# Minibinder notes: the helical face of a BlaI/MecI/CopY family regulator

The target is a BlaI/MecI/CopY family transcriptional regulator from Armatimonadota, possibly one domain of it. Proteins of this family are typically DNA-binding repressors. The binder is an 89-residue helical minibinder.

Target sequence: MMRTGTTQYTILEFLHRSGPVTAREITEELARSAPIAHSTVQTLLRQLEAKGLVAHEEKDRAFVFRALRAPEEMASNPLRDVLTRVYQGSVYSLVSQLLRQETVSAEEVARLRCLLDQGEEKS

Starting binder sequence: SFFNFFSSKGLSSLLRKIIKVFLRALLEEVEQGSEEAEEDVYNLLVYSLEDVARETGDEELARAAEEILKKYPGDYAKMAEEDIAYLSQ

The two are predicted to dock like this:
């Protein structure tokens, strides 16, 4: 509930609310709260596109960006993003590496099983 | 959400261990030039600031994560005075 704070989430929420806008317009909106470089916004948009959350199209020689997903579908869970991209979604691979790299108690193993059995429905 | 499962008040010991494993893998990708991995590192650091920047026992991991933050200082400092305040409490 109280997960706030990544600028990618803020961009996606703005796009979802505002409809299609340019990267300059996104930069101007974010700058209302705090200074931000236009190049930072462009980098974040590229990352959002790689995640399938935003798309662009060319209009009048400028890119216009729009949200493809609602903000709650954004990976507000960075752990799931890394699991998906680096471990191909394999919790087994993650657990294997965890056990190789860290000391994990029996209680912690039980919590892992609990997490896996519940499966995140709204990642 | 995933965050709600792990606790309303802070990161569990297990979650911190998972974040360390992720950071080690991601930092190898950063050395290969992956911008996507750099953003993943930033997002994990926002999520786990207390475990990585100041309180991890792994000095090499903490320093490598700090170097990622330095590569983005103008971006992330400007992205998120609110987000940085969340990180910097």
């Amino acid at each position: 509930m109280m997960r706030t704070g990544t600028t990618q989430y803020t961009i996606l929420e703005f796009l979802h609310r505002s409809g299609p806008v340019t990267a300059r317009e996104i930069t101007e909106e974010l700058a209302r709260s705090a200074p931000i470089a236009h190049s930072t916004v462009q980098t974040l948009l590229r990352q959002l596109e790689a995640k399938g959350l935003v798309a662009h199209e060319e209009k009048d020689r400028a890119f216009v960006f729009r949200a493809l997903r609602a903000p709650e579908e954004m990976a507000s869970n960075p752990l799931r993003d890394v699991l998906t991209r680096v471990y191909q979604g394999s919790v087994y691979s993650l657990v294997s590496q965890l056990l190789r790299q860290e000391t994990v108690s029996a209680e912690e193993v039980a919590r892992l099983r609990c997490l896996l059995d519940q499966g995140e429905e709204k990642s | 959400s995933f965050f709600n499962f792990f606790s309303s008040k802070g990161l569990s010991s297990l979650l911190r261990k998972i974040i360390k494993v992720f950071l080690r893998a991601l930092l190898e990708e950063v050395e290969q030039g992956s911008e996507e991995a750099e953003e993943d590192v930033y997002n994990l650091l926002v999520y786990s600031l207390e475990d990585v920047a100041r309180e991890t026992g792994d000095e090499e991991l903490a320093r490598a994560a700090e170097e990622i933050l330095k590569k983005y200082p103008g971006d992330y400092a400007k992205m998120a005075e609110e987000d940085i305040a969340y990180l910097s409490q």

Structures and binding effects on this page are all computed, and none has been measured. Each variant is built on the best design so far, called the parent, and replaces it only if it is predicted to bind better.

## The site

The binder sits on a mostly helical face of the target. The greasy part is made by target residues L79, V82, L94, L98 and L115, with P78 at one edge. Around it lie charges of both signs: R85 and R111 are positive, E102 and E108 negative. The flexible start of the target chain, M1 to R3, lies close by.

In the starting design, binder helix 2 does much of the work. F22 packs into the greasy patch, while K17 and R24 reach the acidic residues. Helix 1 adds phenylalanines near N77 and L115, and helix 3 lays E36, D40, L44 and Y47 along R85, V82, P78 and L79.

## Helix 2 beside E102 and E108

The K17A change hurts predicted binding, and by a large margin, so the parent stays. In the parent, K17 forms a salt bridge with target E108, packs against E102 and E108, and hydrogen-bonds to the backbone of T103. The model finds no reliable placement for the variant. The likely reason is that alanine has neither the charge nor the length to replace those contacts.

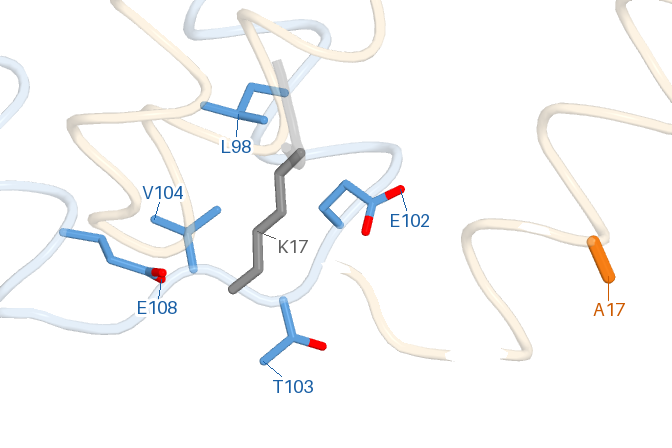
K17A laid onto the earlier design's pose, with the old side chain in gray, the new one in orange and target residues including E102, T103 and E108 in blue. In every panel, a dashed line is a polar contact in that particular model; the text follows the consensus of the predictions, so the two can differ.

The next variant pairs K20M with L26F. Our model estimates that the pair strongly diminishes binding, and the parent is kept. K20 only grazes target E102, and L26 lies at the fringe of V82, R85 and V86. M20 removes a positive charge near an acidic residue and F26 adds bulk, but with no dependable pose the two effects can't be separated.

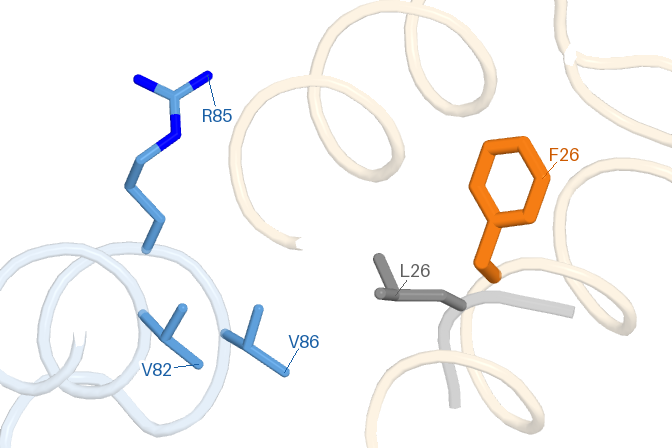
Close-up of L26F beside target residues V82, R85 and V86.

## Helices 2 and 3 over L79 and R85

Here F22P on helix 2 comes with E36F on helix 3. A quick pass on the pair: it seems to hurt predicted binding badly, and the parent stands. F22 packs on target L79, V82, L83, Y87 and L94, while E36 forms a salt bridge with R85. Proline tends to break helices and phenylalanine can't pair with an arginine's charge, so either swap could be to blame. The variant's own contacts can't be read.

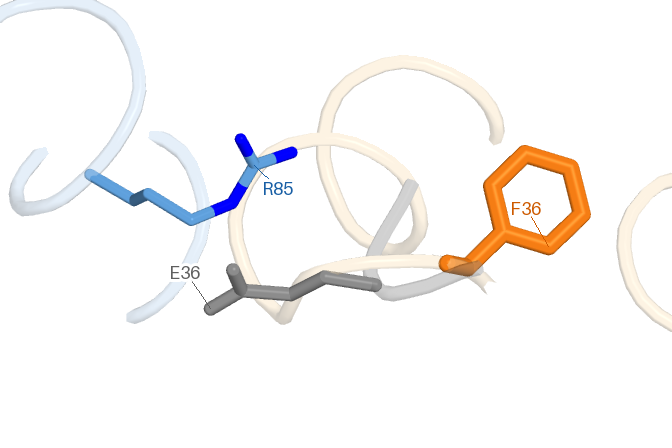
E36F laid onto the earlier design's pose, beside target R85.

F22A and L44F are tried together. Their consequence for complex formation is a large predicted loss, and the parent is unchanged. F22 has the same five greasy neighbors as before, and L44 packs on target P78 and L79. Alanine probably leaves much of the space under helix 2 unfilled. The part played by F44 is unknown, since the model settles on no pose.

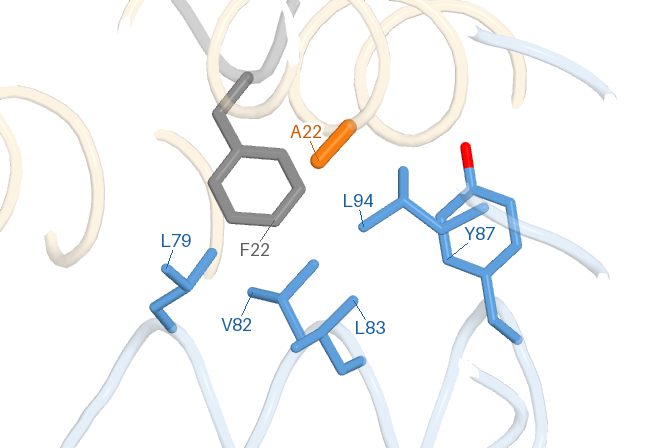
Close-up of F22A among target residues L79, V82, L83, Y87 and L94.

## The loop before helix 2, facing R111

L11N is a single swap in the loop that leads into helix 2. The predicted affinity it confers exceeds that of the parent, and the variant becomes the new parent. L11 has no steady contact with the target, whereas N11 hydrogen-bonds to target R111. A polar side chain plausibly suits a spot next to an arginine better than a greasy one does. The pose also shifts: L44 now packs on V82, but L14 loses its backbone hydrogen bond to E108 and Y47 loses its packing on L79.

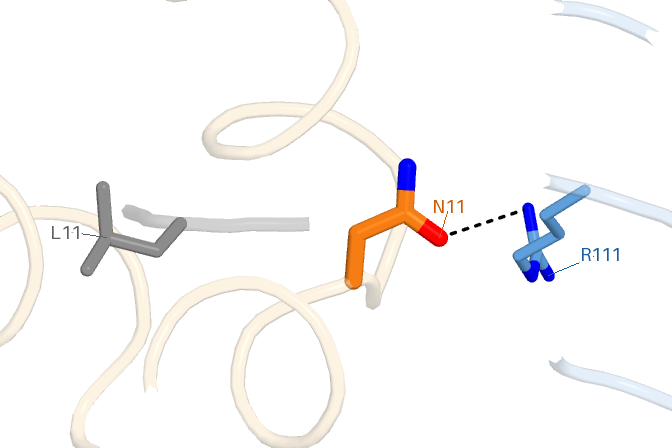
L11N beside target R111, with the old binder laid onto the new pose.

## Helix 3 at P78, and helix 5

Y47Q on helix 3 is paired with Y76T on helix 5. With both in place, the binder plausibly binds the target much worse, by prediction, and the parent stays. Y47 packs on target T6 and P78, and Y76 hydrogen-bonds to the target's own Q47. Glutamine lacks the flat aromatic ring that tends to sit well against proline, which may matter here. T76 is also much shorter than tyrosine, so the loss can't be assigned to one swap.

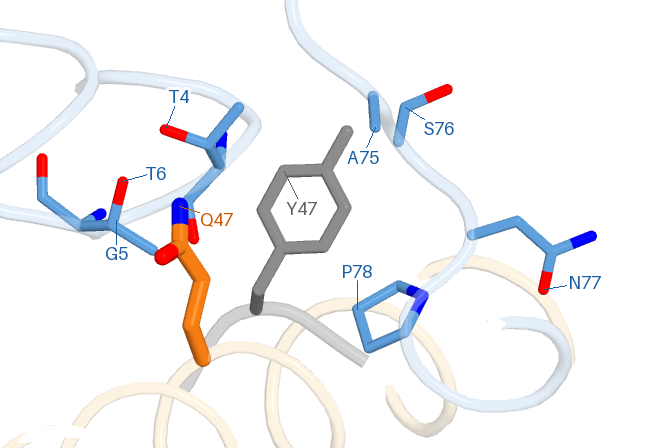
Y47Q laid onto the earlier design's pose, near target residues T6, N77 and P78.

The S48N and Y86F change, on helices 3 and 5, helps predicted binding, and the variant is carried forward as the parent. S48 sits at the margin of target P78 and L79, and the larger N48 packs on P78. Y86 packs on M1, a contact that F86 doesn't hold steadily. As the pose shifts, K20 comes to pack on E102 while L44 lets go of L79 and V82. With gains and losses this mixed, the contacts don't show which swap matters.

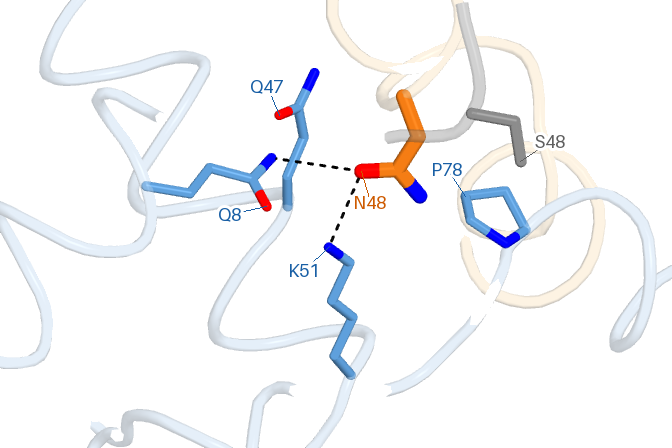
S48N near target residues Q8, Q47, K51 and P78, with the old binder laid onto the new pose.

## Helix 2, from L79 to E102

K20N and F22A come as a pair. Our model estimates that they greatly diminish binding, so the parent is retained. In this parent K20 makes a salt bridge with target E102, and F22 packs on L79, V82, Y87 and L94. The swaps remove a charge and a large greasy side chain together. Both losses are plausible causes, and no trustworthy pose is available to weigh them.

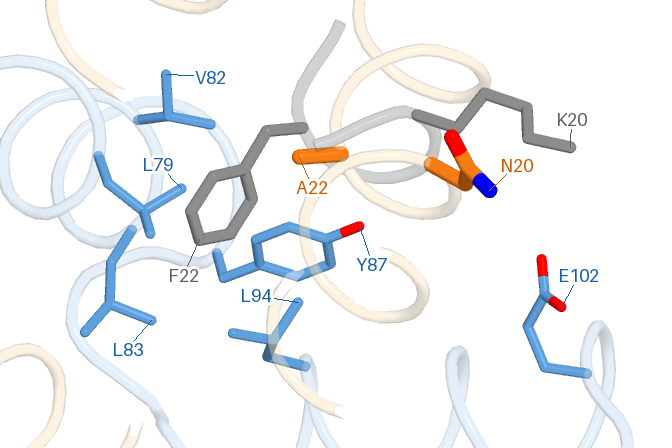
Close-up of F22A and K20N, with target residues including L79, V82, L94 and E102.

F22L is tried alone. A quick pass on it: it seems to hurt predicted binding badly, and the parent holds. The loss therefore belongs to this position. Leucine is still greasy but smaller than phenylalanine and without its ring, so it may fill the space between L79, V82, Y87 and L94 less well. The model gives no usable pose to confirm that.

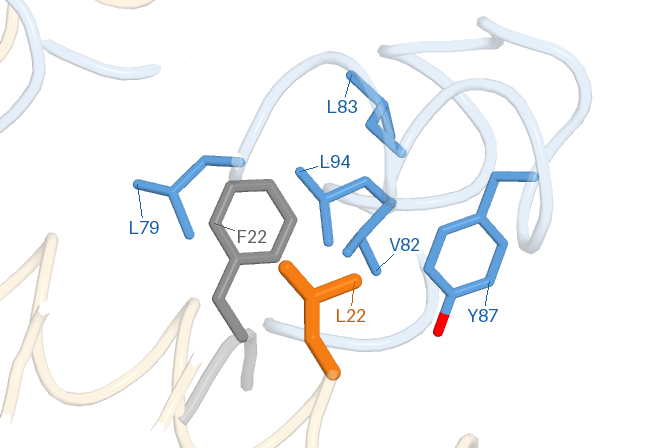
Close-up of F22L among target residues L79, V82, L83, Y87 and L94.

R24Q on helix 2 is combined with Y76R on helix 5. The consequence for complex formation is a large predicted loss, and the parent remains. R24 hydrogen-bonds to target Q101 and forms a salt bridge with E102. Q24 keeps the first contact but, being uncharged, can't make the second. Residue 76 has no steady target contact before or after. The pose shifts too, with V21 gaining Q97 and F6 losing L115, so the missing salt bridge is a likely contributor, not a proven cause.

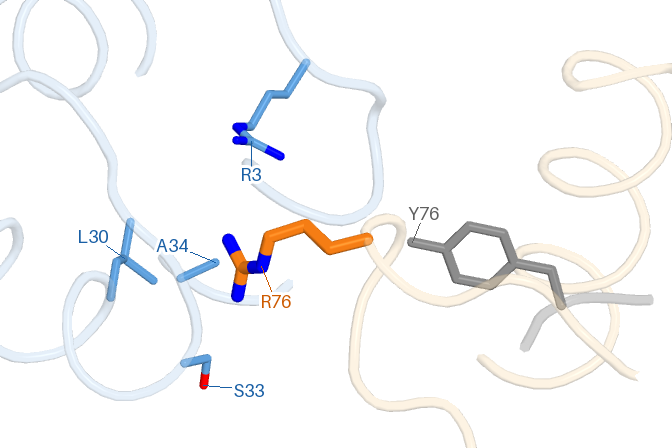
Y76R near target residues R3, L30, S33 and A34, with the old binder laid onto the new pose.

## The target's R3, and helix 1 near L115

E50M is a single swap on helix 3. The predicted affinity it confers trails that of the parent by a wide margin, and the parent is kept. E50 forms a salt bridge with target R3. Methionine has no charge to offer that arginine, which probably explains the loss, though the variant's pose is too uncertain to inspect.

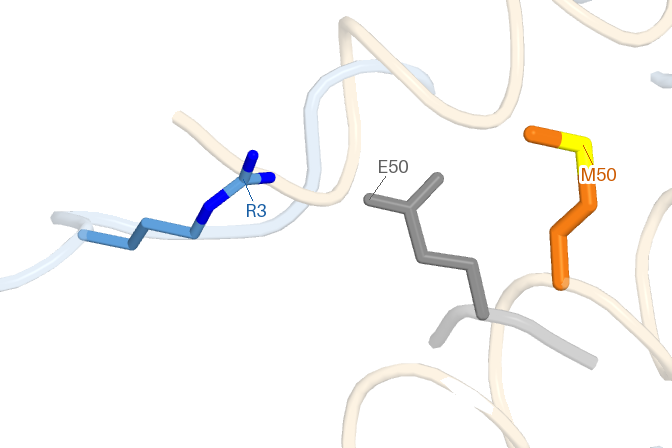
E50M laid onto the earlier design's pose, beside target R3.

The next variant carries F5L, E29M and E50R. With these in place, the binder plausibly binds the target much worse, by prediction, and the parent stays. L5 still packs on target L115 but no longer on R111. M29 packs on R85 without the salt bridge E29 had, and R50 loses the one with R3, where two positive charges would tend to repel. F2 and I18 also lose L94. The three swaps can't be ranked.

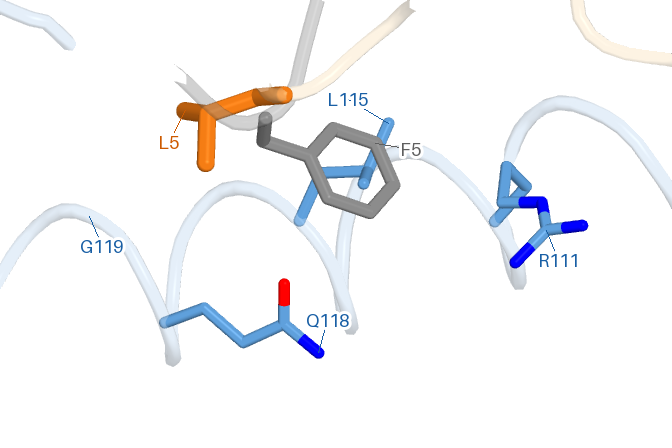
Close-up of F5L near target residues R111, L115, Q118 and G119.

The F6S, L14M and V41P change hurts predicted binding by a large margin, and the parent is unchanged. F6 packs on target L115. L14 packs on E108 and L112 and makes a backbone hydrogen bond to E108. V41 lies near R85. Serine is too small and polar to replace a phenylalanine, and proline fits poorly within a helix, but the model offers no firm pose to divide the blame.

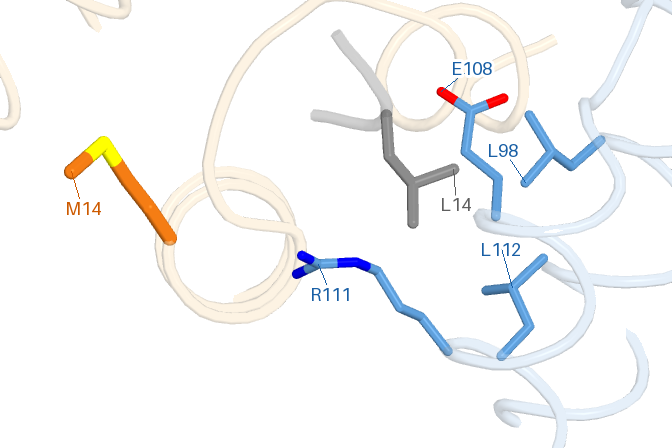
L14M laid onto the earlier design's pose, near target residues L98, E108, R111 and L112.

## Helix 2 between E108 and L94

S13N, F22M and E35P are tried together. Our model estimates that the trio boosts binding, and it becomes the new parent. S13 hydrogen-bonds to target E108, while N13 is merely close to it. M22 keeps L79, V82 and L94 but gives up Y87. Residue 35 has no steady target contact either way. Elsewhere, G10 gains a backbone hydrogen bond to R111 and V21 packs on Q97. Methionine is long, flexible and greasy, which may let it stay in the patch, but the gain belongs to the trio.

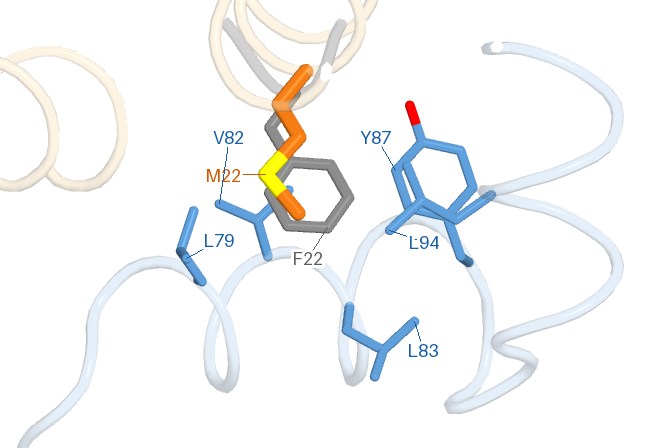
Close-up of F22M among target residues L79, V82, L83, Y87 and L94.

V21F on helix 2 is paired with E36K on helix 3. A quick pass on the two: they seem to hurt predicted binding badly, and the parent stands. V21 packs on target Q97, L98 and Q101, where a phenylalanine may be too large. E36 packs on R85, and a lysine there would set two positive charges near each other. Either could account for the loss, and the new contacts can't be read.

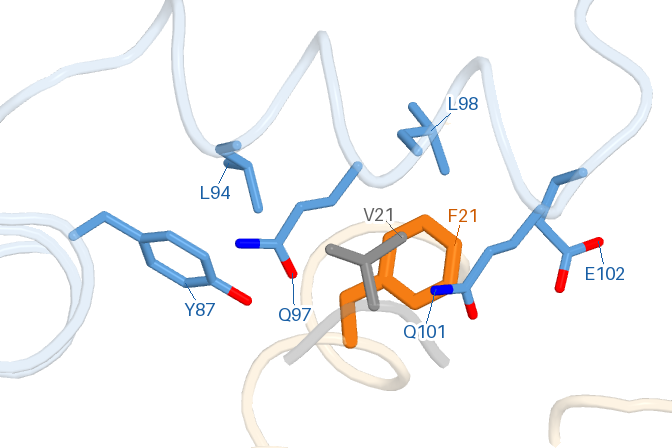
Close-up of V21F near target residues including Q97, L98 and Q101.

## From D81 and R85 across to R111

D40E, V46R and A53K all lie on helix 3. Their consequence for complex formation is a predicted loss, plain but not among the large ones, and the parent is kept. D40 forms a salt bridge with target R85 but sits close to the like-charged D81. E40 keeps the salt bridge and packs on V82 and R85. R46 comes only near Y9, and K53 touches nothing steadily. E36 regains its salt bridge with R85 and Y42 packs on T6, while F3 loses N77. These contacts don't explain the result.

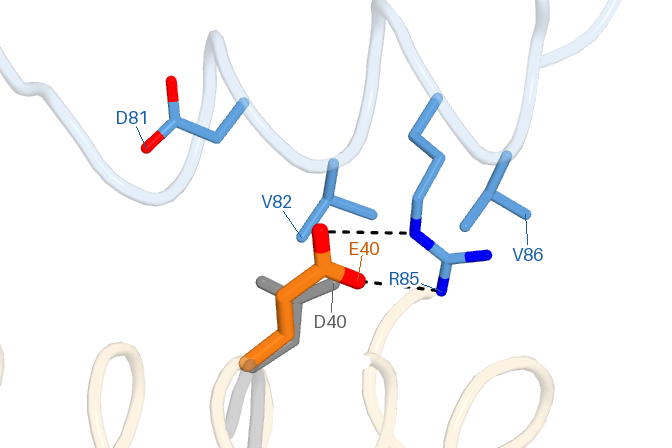
D40E near target residues D81, V82, R85 and V86, with the old binder laid onto the new pose.

N11L, N13S and M22L come together. The predicted affinity they confer trails that of the parent by a wide margin, so the parent stays. N11 hydrogen-bonds to target R111, N13 is only near E108, and M22 packs on L79, V82 and L94. Leucine can't make the hydrogen bond at 11, and at 22 it is shorter than methionine. The model fixes no pose, so the shares stay unknown.

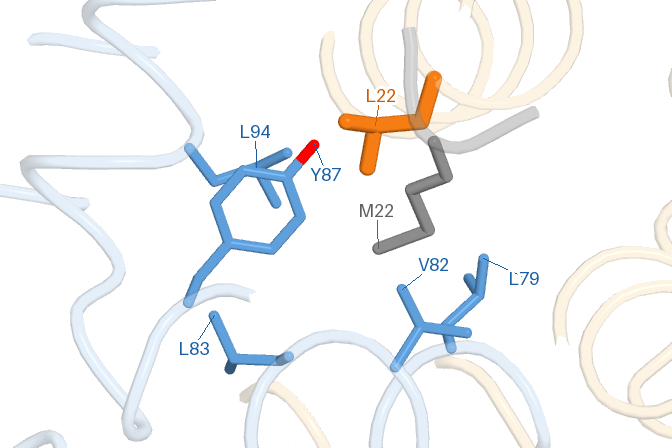
M22L laid onto the earlier design's pose, among target residues L79, V82, L83, Y87 and L94.

D40F and Y47R are paired on helix 3. With both in place, the binder plausibly binds the target much worse, by prediction, and the parent is retained. D40 holds a salt bridge with target R85, and Y47 packs on P78 and L79. Phenylalanine gives up the charge and arginine the aromatic ring, so both swaps are suspects, again without a reliable pose.

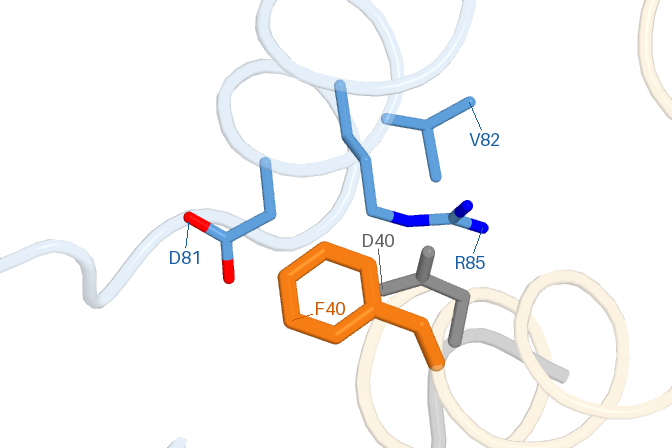
D40F laid onto the earlier design's pose, beside target residues D81, V82 and R85.

## The whole interface

The overall best is the parent that carries L11N, S13N, F22M, E35P, S48N and Y86F. It is predicted to bind far better than the starting design, with a confidently modelled interface.

Best design sequence: SFFNFFSSKGNSNLLRKIIKVMLRALLEEVEQGSPEAEEDVYNLLVYNLEDVARETGDEELARAAEEILKKYPGDYAKMAEEDIAFLSQ

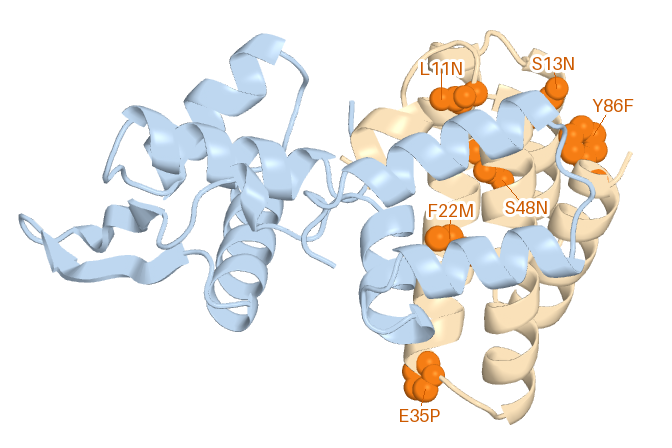
The whole final complex, with the target in pale blue, the binder in pale orange and the side chains that differ from the start as orange spheres.

## What this target wants from a binder

The predictions favor a large, flexible or aromatic greasy side chain at binder position 22, against target L79, V82 and L94. Phenylalanine and methionine both serve. Leucine alone costs a great deal, and the variants with alanine or proline there also do badly, though always alongside other swaps.

They also favor matching the target's charges. K17, facing E102 and E108, and E50, facing R3, are each supported by a single swap. K20 and R24 near E102, and E29, E36 and D40 near R85, follow the same logic, but they were only changed in company. Uncharged or like-charged replacements at these positions are best avoided.

At position 11, a polar asparagine next to R111 is favored over leucine, as the single swap shows. At 47, tyrosine against P78 looks worth keeping, since the variants with glutamine and arginine both fall far behind, each with a partner swap. The greasy residues F5, F6, L14 and V21 are probably best left alone, with the same caution. Asparagine at 48 is compatible with better predicted binding, but its own share is unresolved.